User: What chemical problem does a nanobody face at this site on the exonuclease domain-containing protein from Ligilactobacillus saerimneri?

Target: MSHAQMKREQGIGLAEVEQTGLGEVNNAKLNQLLYQLRTQKRHQAQTVMSEQTAAKVLSQPVPAPQPEVTSLVELRQVLNSTAQILILDLEFYGGKGTRVAQLAGQVYGSHERFNYLVFAPEAMTDAQQLKFLKETNLPYLDATKLDLTAVIERVNQFMHRQQIDYILSYDNHLDWRILNEEAKRYHWTPDQCFWKKPQDLDLEAILRQDALAGKTGISLQSLVGLLGINRELPFHQAQNDVTYMARVLQYYAHNINEEII

Starting nanobody: EVQLVESGGGLVQPGGSLRLSCAASGFTFRFYAMSWVRQAPGKGLEWVADIRGVMGSTYYVDSVKGRFTISRDNAKKSLYLQMNSLRAEDTAVYYCARLKNKDPDSREFDHRGQGTLVTVSS

Here is the predicted structure of the unmutated complex.
Amino acid sequence: MSHAQMKREQGIGLAEVEQTGLGEVNNAKLNQLLYQLRTQKRHQAQTVMSEQTAAKVLSQPVPAPQPEVTSLVELRQVLNSTAQILILDLEFYGGKGTRVAQLAGQVYGSHERFNYLVFAPEAMTDAQQLKFLKETNLPYLDATKLDLTAVIERVNQFMHRQQIDYILSYDNHLDWRILNEEAKRYHWTPDQCFWKKPQDLDLEAILRQDALAGKTGISLQSLVGLLGINRELPFHQAQNDVTYMARVLQYYAHNINEEII
Amino acid sequence: EVQLVESGGGLVQPGGSLRLSCAASGFTFRFYAMSWVRQAPGKGLEWVADIRGVMGSTYYVDSVKGRFTISRDNAKKSLYLQMNSLRAEDTAVYYCARLKNKDPDSREFDHRGQGTLVTVSS
Repeated sequence: MSHAQMKREQGIGLAEVEQTGLGEVNNAKLNQLLYQLRTQKRHQAQTVMSEQTAAKVLSQPVPAPQPEVTSLVELRQVLNSTAQILILDLEFYGGKGTRVAQLAGQVYGSHERFNYLVFAPEAMTDAQQLKFLKETNLPYLDATKLDLTAVIERVNQFMHRQQIDYILSYDNHLDWRILNEEAKRYHWTPDQCFWKKPQDLDLEAILRQDALAGKTGISLQSLVGLLGINRELPFHQAQNDVTYMARVLQYYAHNINEEII
Repeated sequence: EVQLVESGGGLVQPGGSLRLSCAASGFTFRFYAMSWVRQAPGKGLEWVADIRGVMGSTYYVDSVKGRFTISRDNAKKSLYLQMNSLRAEDTAVYYCARLKNKDPDSREFDHRGQGTLVTVSS
């Protein structure tokens, strides 16, 4: 699920989650789907490069360093190790300039979690401010205590306490860009920038890379559906997307075996 | 197979320094938190220090803070313990150990090496 899609919907969407049973996840289906995607992507990558494409590749600048974890096998190894993983998702206010509206996170394999809604009246319309106060059930004075700098401090404290090694997210390039702009705007020191110290795990990128280097990714919503995970929680709310990512990781860590080829 | 092989122990005078090494193999070293533990003669195992694999955060038992430094080299799959200002009570067999659980307060180990003897005496 892209953040540009969430931006077009504007504002914080909150829905009460009805308790539903989880759908059965078929490990064999996931392995087959991921194998088929990998095989299709490998076959496409083996296609003979056109003369124009070859010249374009040769003239390109040196690529940025590759992420440390680039395969589903390596991801499974990290999930089953002692590494501490924070599953993180952000939501944004639309309008003039994209601004952080929500940060939610959960430590993989733990009940430790957070969900912060950000009160940023300088970036919010009057309607957005009223919606925030209604949805948080906070009076205005208390809401001002949840500005982004205060939220960032609480997340930093959480990450220190939990000894986080990795931040895991789904298609996160926009998230880091927006957080970096906020850091410039508020003149945060490097120590305040919680996202810059841990290593990055982009689940969407890992899935796309491991299933051949194609141009089409898979949305979190589609992945959850393919795994048979019950879709009872509304998408596009940070805490629910974190929960779905945790469910996906649980199935992958325990139910997706390495293929024997 | 997971293997941890310690080295660098020996005899040293009080106030001296010694550097222990541990070579790791058979697992993805950078993904695991590692520890030094020690066993003094006739005593149980005592945790000495931890280091995280990715962030490199370090933790020490109070009796060694400021004197010992745990470190790692993930490219060489090696764990180290620099021991300075050694005291007689530091005399022990020192073991390199791999932490079992993600909970940082759970000091359970699933593998350890054969150990290396450190003797601090005049």

Model: The site combines helix, strand and loop, with many polar groups, so a binder must make up for the water it displaces from them. All structures and outcomes here are computed, with nothing measured in a lab. Numbering runs sequentially along each chain, without an antibody scheme. Each step is compared with the baseline, the best design so far.

User: Does changing the binder with F31V and N101V reduce binding?

Model: Yes, it reduces predicted binding. In the baseline, F31 in the binder's CDR1 loop lies against target V69, Q77, V78 and Y166, while N101 in CDR3 only grazes target T82. The variant cannot be placed reliably. Valine probably covers too little of the surface under the ring, though the two changes are not separated.

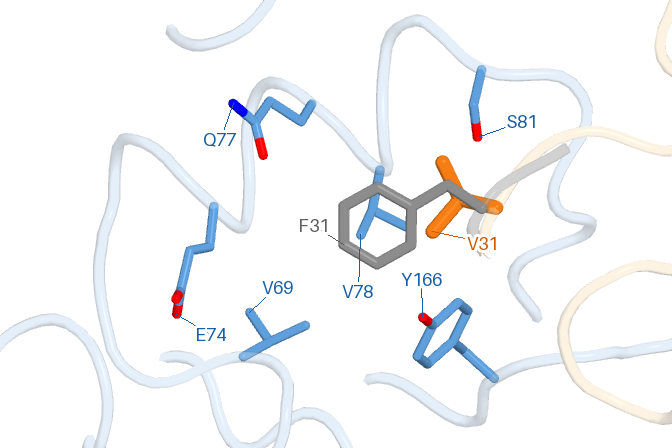
F31V is shown near target V69, Q77, V78 and Y166, with the old side chain gray, the new one orange and target residues blue. Here and below, any dashes link polar atoms that lie close in one sampled model; some don't hold up in repeat predictions, and the text doesn't count them.

User: Tell me whether M55Y leaves binding better or worse than the baseline.

Model: Neither; predicted binding looks about equal, so M55 stays. Either side chain at this CDR2 position rests on target K197. With tyrosine, binder R52 loses its bonds to target T82 and D165, and binder V54 leaves target Y166. The contacts do not explain why those losses cost so little.

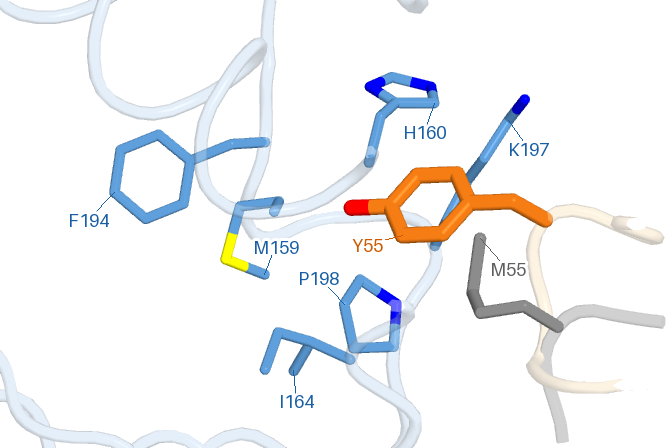
M55Y is shown near target K197 and P198, with the old binder overlaid on the new pose.

User: Would the Y32R, R52L and N101Y variant be preferred for engaging the target?

Model: No; neither is predicted to bind better, and the baseline stays. There, binder Y32 sits against target S81, while binder R52 hydrogen-bonds to the target's T82 backbone and forms a salt bridge with its D165. The variant docks differently: L52 meets target E153, Y101 meets target Q157, and R32 just brushes that glutamine. The tie therefore says little about how these changes suit the original site.

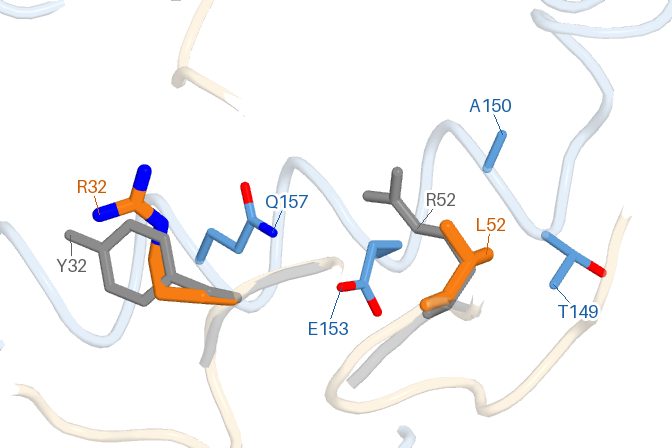
R52L and Y32R are shown near target E153 and Q157, with the old binder overlaid on the new pose.

User: Do T28I, Y32M and R52Y make this a better or a worse binder?

Model: A far worse binder, by prediction, with no dependable docking. Binder T28 hardly reaches target Q77, so the likelier costs are replacing the Y32 ring on target S81 and removing the R52 charge beside target D165. No single change can be blamed.

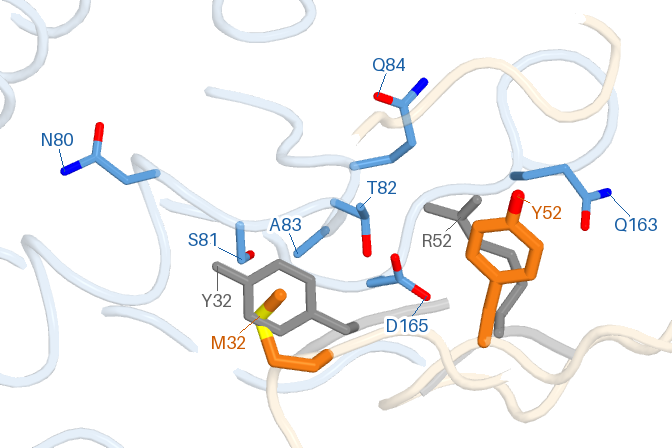
R52Y and Y32M are shown with target S81, T82, Q163 and D165.

User: Do Y32N and V54Q weaken or strengthen binding?

Model: They weaken predicted binding greatly. Binder V54, in CDR2, nestles against target D165, Y166 and Q199, and binder Y32 covers target S81. Polar amides may fit these spots poorly and cost more to strip of water, but there is no trustworthy pose to check this against.

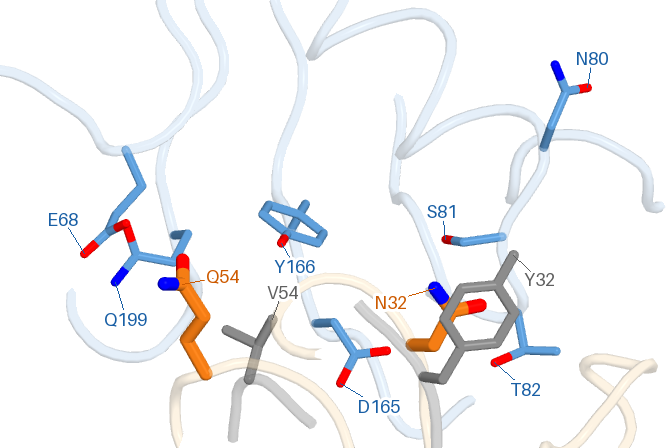
V54Q and Y32N are shown with target S81, D165, Y166 and Q199.

User: Do A33H, R52A and Y59R make the binder stickier?

Model: Yes, it is predicted to be stickier, and all three changes enter the baseline. Binder H33 keeps the backbone hydrogen bond to target T82 and adds contact with target Q163, which R59 bonds to just as Y59 does. A52 gives up the arginine's bonds, but binder D50 now hydrogen-bonds to target Q163, and the backbones of binder G53 and V54 bond to target D165. The smaller residue may let CDR2 settle closer, although the gain belongs to the set.

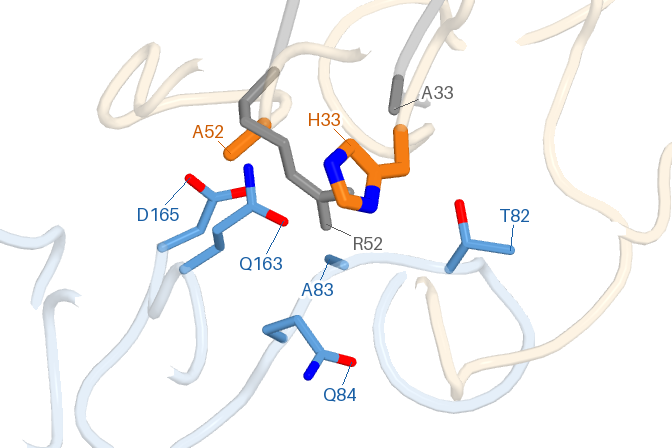
R52A and A33H are shown with target T82, Q163 and D165.

User: Does A52R alone reduce binding?

Model: Yes, it reduces modelled binding, so A52 stays. Where alanine scarcely reaches the target, arginine hydrogen-bonds to target Q163, and binder T28 and H33 gain contacts with target Q77 and T82, respectively. However, the new bonds from binder D50, G53 and V54 disappear. With H33 nearby, arginine may lack room to fit without disturbing them.

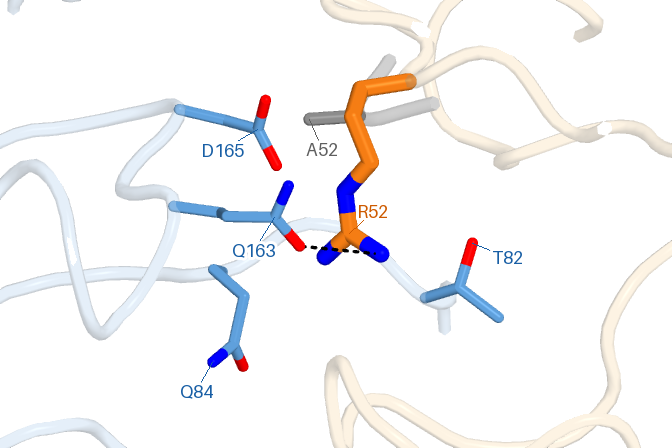
A52R is shown with target T82, Q84, Q163 and D165.

User: Tell me whether F31Y leaves binding better or worse.

Model: Better, as predicted, and Y31 is carried forward. The ring still lies on target Q77 and V78, and the backbone still bonds to target S81 and A83. Tyrosine adds packing against S81. Its hydroxyl may suit this partly polar surface, but it shows no hydrogen bond of its own, so the contacts explain the gain only in part.

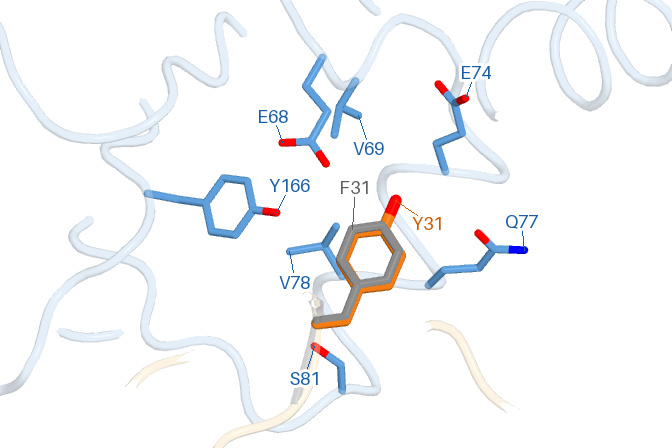
F31Y is shown near target Q77, V78 and S81, with the old binder overlaid on the new pose.

User: Would a variant with M55W, N101H and K102S be preferred over the baseline?

Model: No, the baseline is expected to bind far better. Binder K102, in CDR3, hydrogen-bonds to the backbone of target V78, L79, S81 and A83, where a helix ends and exposed carbonyls can welcome a positive amine. The short S102 loses all those bonds. Binder W55 retains contact with target D165 and K197, and H101 remains marginal, making the missing lysine the likeliest cause.

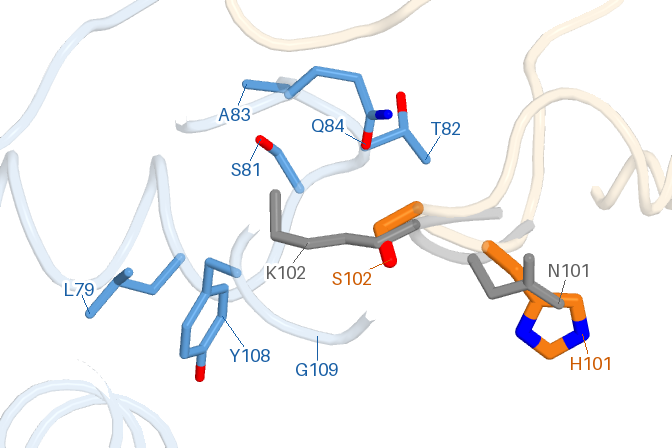
K102S and N101H are shown with target L79, S81, T82, A83 and Y108.

User: Can you assess whether R30Y, G56L and S57T give a better or a worse binder?

Model: A much worse binder in the prediction, with no settled pose. In this baseline, binder R30 has no consistent partner, G56 skims target D165, and S57 touches target Q163 and bonds to it through its own backbone. Added bulk at 56 and 57 could distort the CDR2 turn, particularly as glycine allows backbone angles that leucine resists.

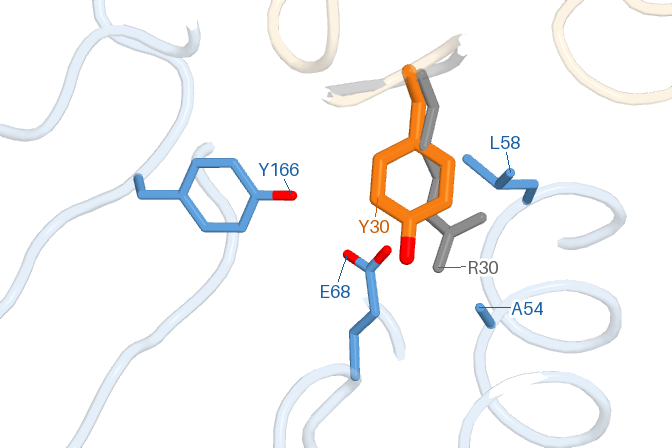
R30Y is shown near target E68 and Y166, with the variant overlaid on the earlier pose.

User: Do Y31F, M55R and R59Y weaken or strengthen binding?

Model: They sharply weaken computed binding and leave the docking uncertain. Binder F31 and Y59 both occur in earlier designs that dock, which casts suspicion on M55R. Methionine lies along target D165, K197 and P198, and arginine would bring a positive charge close to that lysine. This step does not isolate that effect.

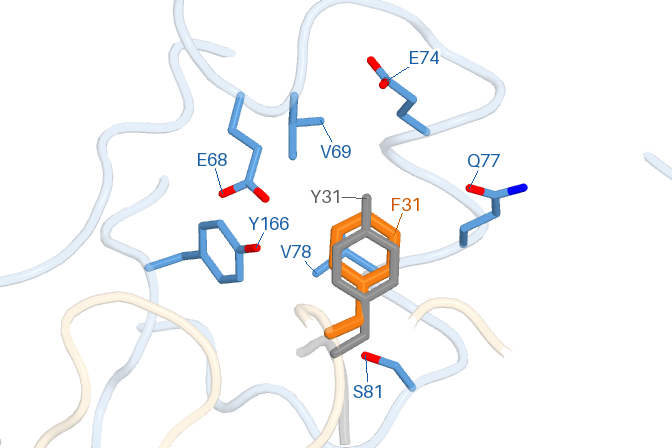
Y31F is shown with target V69, Q77, V78 and S81.

User: Does K102W make the binder stickier?

Model: No, it is predicted to be far less sticky, and no reliable pose emerges. This single change shows the lysine's importance directly. A bulky, neutral indole presumably cannot reproduce the amine's bonds to the target backbone or fit where the slender chain passes target L79, T82 and Y108.

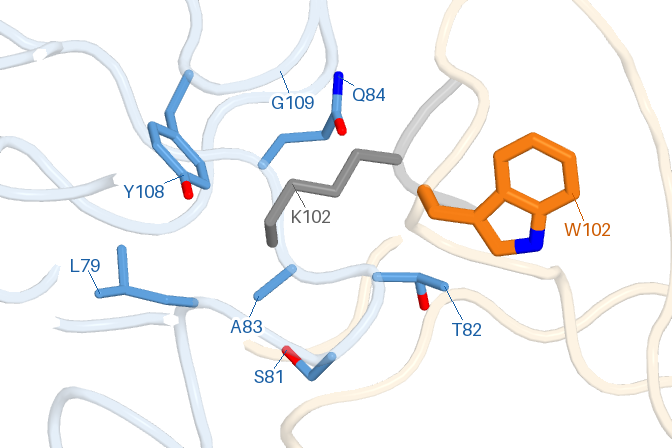
K102W is shown near target L79, T82 and Y108, with the variant overlaid on the earlier pose.

User: Do H33V and A52R together reduce binding?

Model: No, they increase predicted binding, and both join the baseline. Binder V33 keeps the backbone bond to target T82 and leans on that residue instead of target Q163. Binder R52 now bonds to the backbones of target T82 and Q163, rests against target Q84 and forms a salt bridge with target D165. That apparently outweighs losing the bonds from binder D50 and G53 and the packing of Y31 on target S81. Since arginine hurts alongside H33, the smaller valine plausibly gives it room.

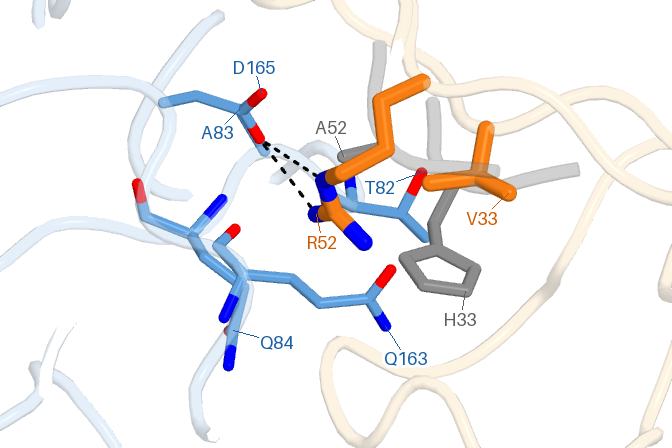
A52R and H33V are shown with target T82, Q84, Q163 and D165.

User: Tell me whether T28F, R52E and L99F leave binding better or worse.

Model: Far worse, according to the prediction, with no credible placement. R52E puts a negative charge where the binder pairs with target D165, so repulsion is a reasonable suspect. Phenylalanine might also crowd target T82, which binder L99 contacts, or target Q77, which binder T28 only grazes.

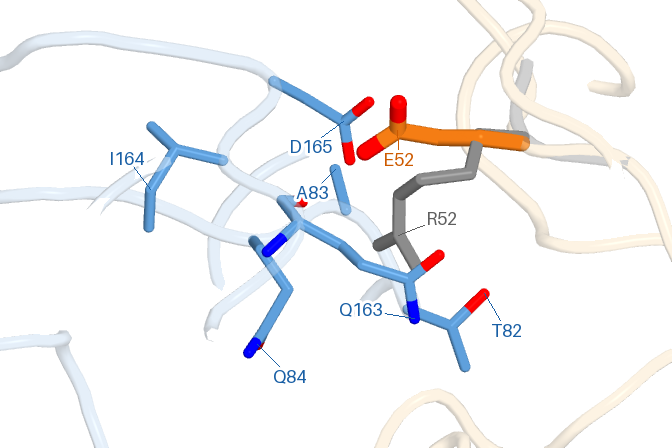
R52E is shown near target T82, Q163 and D165, with the variant overlaid on the earlier pose.

User: Would the Y31F, V33A and L99G variant be preferred?

Model: No, the baseline is predicted to bind better. Binder F31 preserves the ring contacts and backbone bonds and also reaches target V69, but A33 and G99 no longer press against target T82. Binder R52 also loses its bond to the target's Q163 backbone, and M55 its packing on target D165. A looser fit around T82 probably contributes, along with reversing the favorable F31Y change.

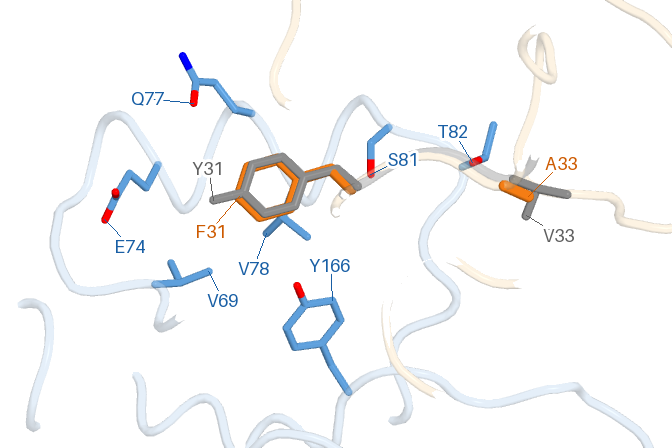
Y31F and V33A are shown with target Q77, V78, S81 and T82.

User: Which design ranks best overall?

Model: The one carrying F31Y, A33V and Y59R relative to the start. It is predicted to bind far better than the starting nanobody, with a confidently modelled interface.

Its sequence: EVQLVESGGGLVQPGGSLRLSCAASGFTFRYYVMSWVRQAPGKGLEWVADIRGVMGSTRYVDSVKGRFTISRDNAKKSLYLQMNSLRAEDTAVYYCARLKNKDPDSREFDHRGQGTLVTVSS

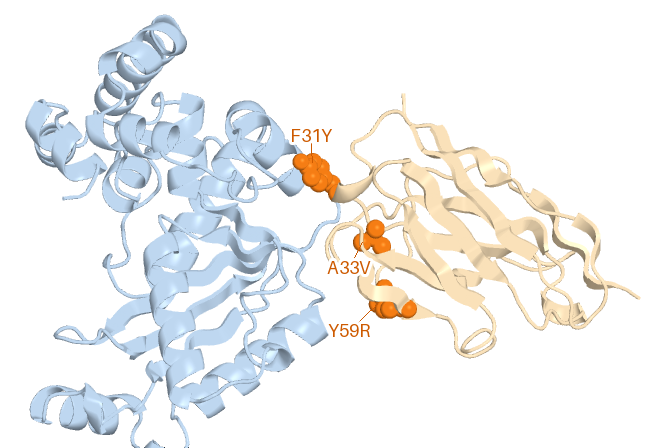
The whole final complex is shown with the target pale blue, the binder pale orange and side chains that differ from the start as orange spheres.

User: What does this target want from a binder?

Model: The predictions favor lysine at binder position 102, bonding to the target backbone at the helix end, and an aromatic ring at 31, preferably tyrosine, over target Q77 and V78. They favor modest hydrophobic side chains, V33 and L99, around target T82, with Y32 alongside. Binder positions 33 and 52 are best chosen together: arginine at 52 pairs with target D165 when 33 is small, but loses to alanine when 33 is histidine.

In CDR2, binder V54 and M55 supply packing near target D165, Y166 and K197, and tyrosine is tolerated at 55. R59 is retained, though never tested alone. The clearest thing to avoid is replacing binder K102. Combined changes also argue, less directly, against an acid at 52, a polar amide at 54, a positive charge at 55, bulk at 56, and shrinking the side chains at 31, 33 and 99.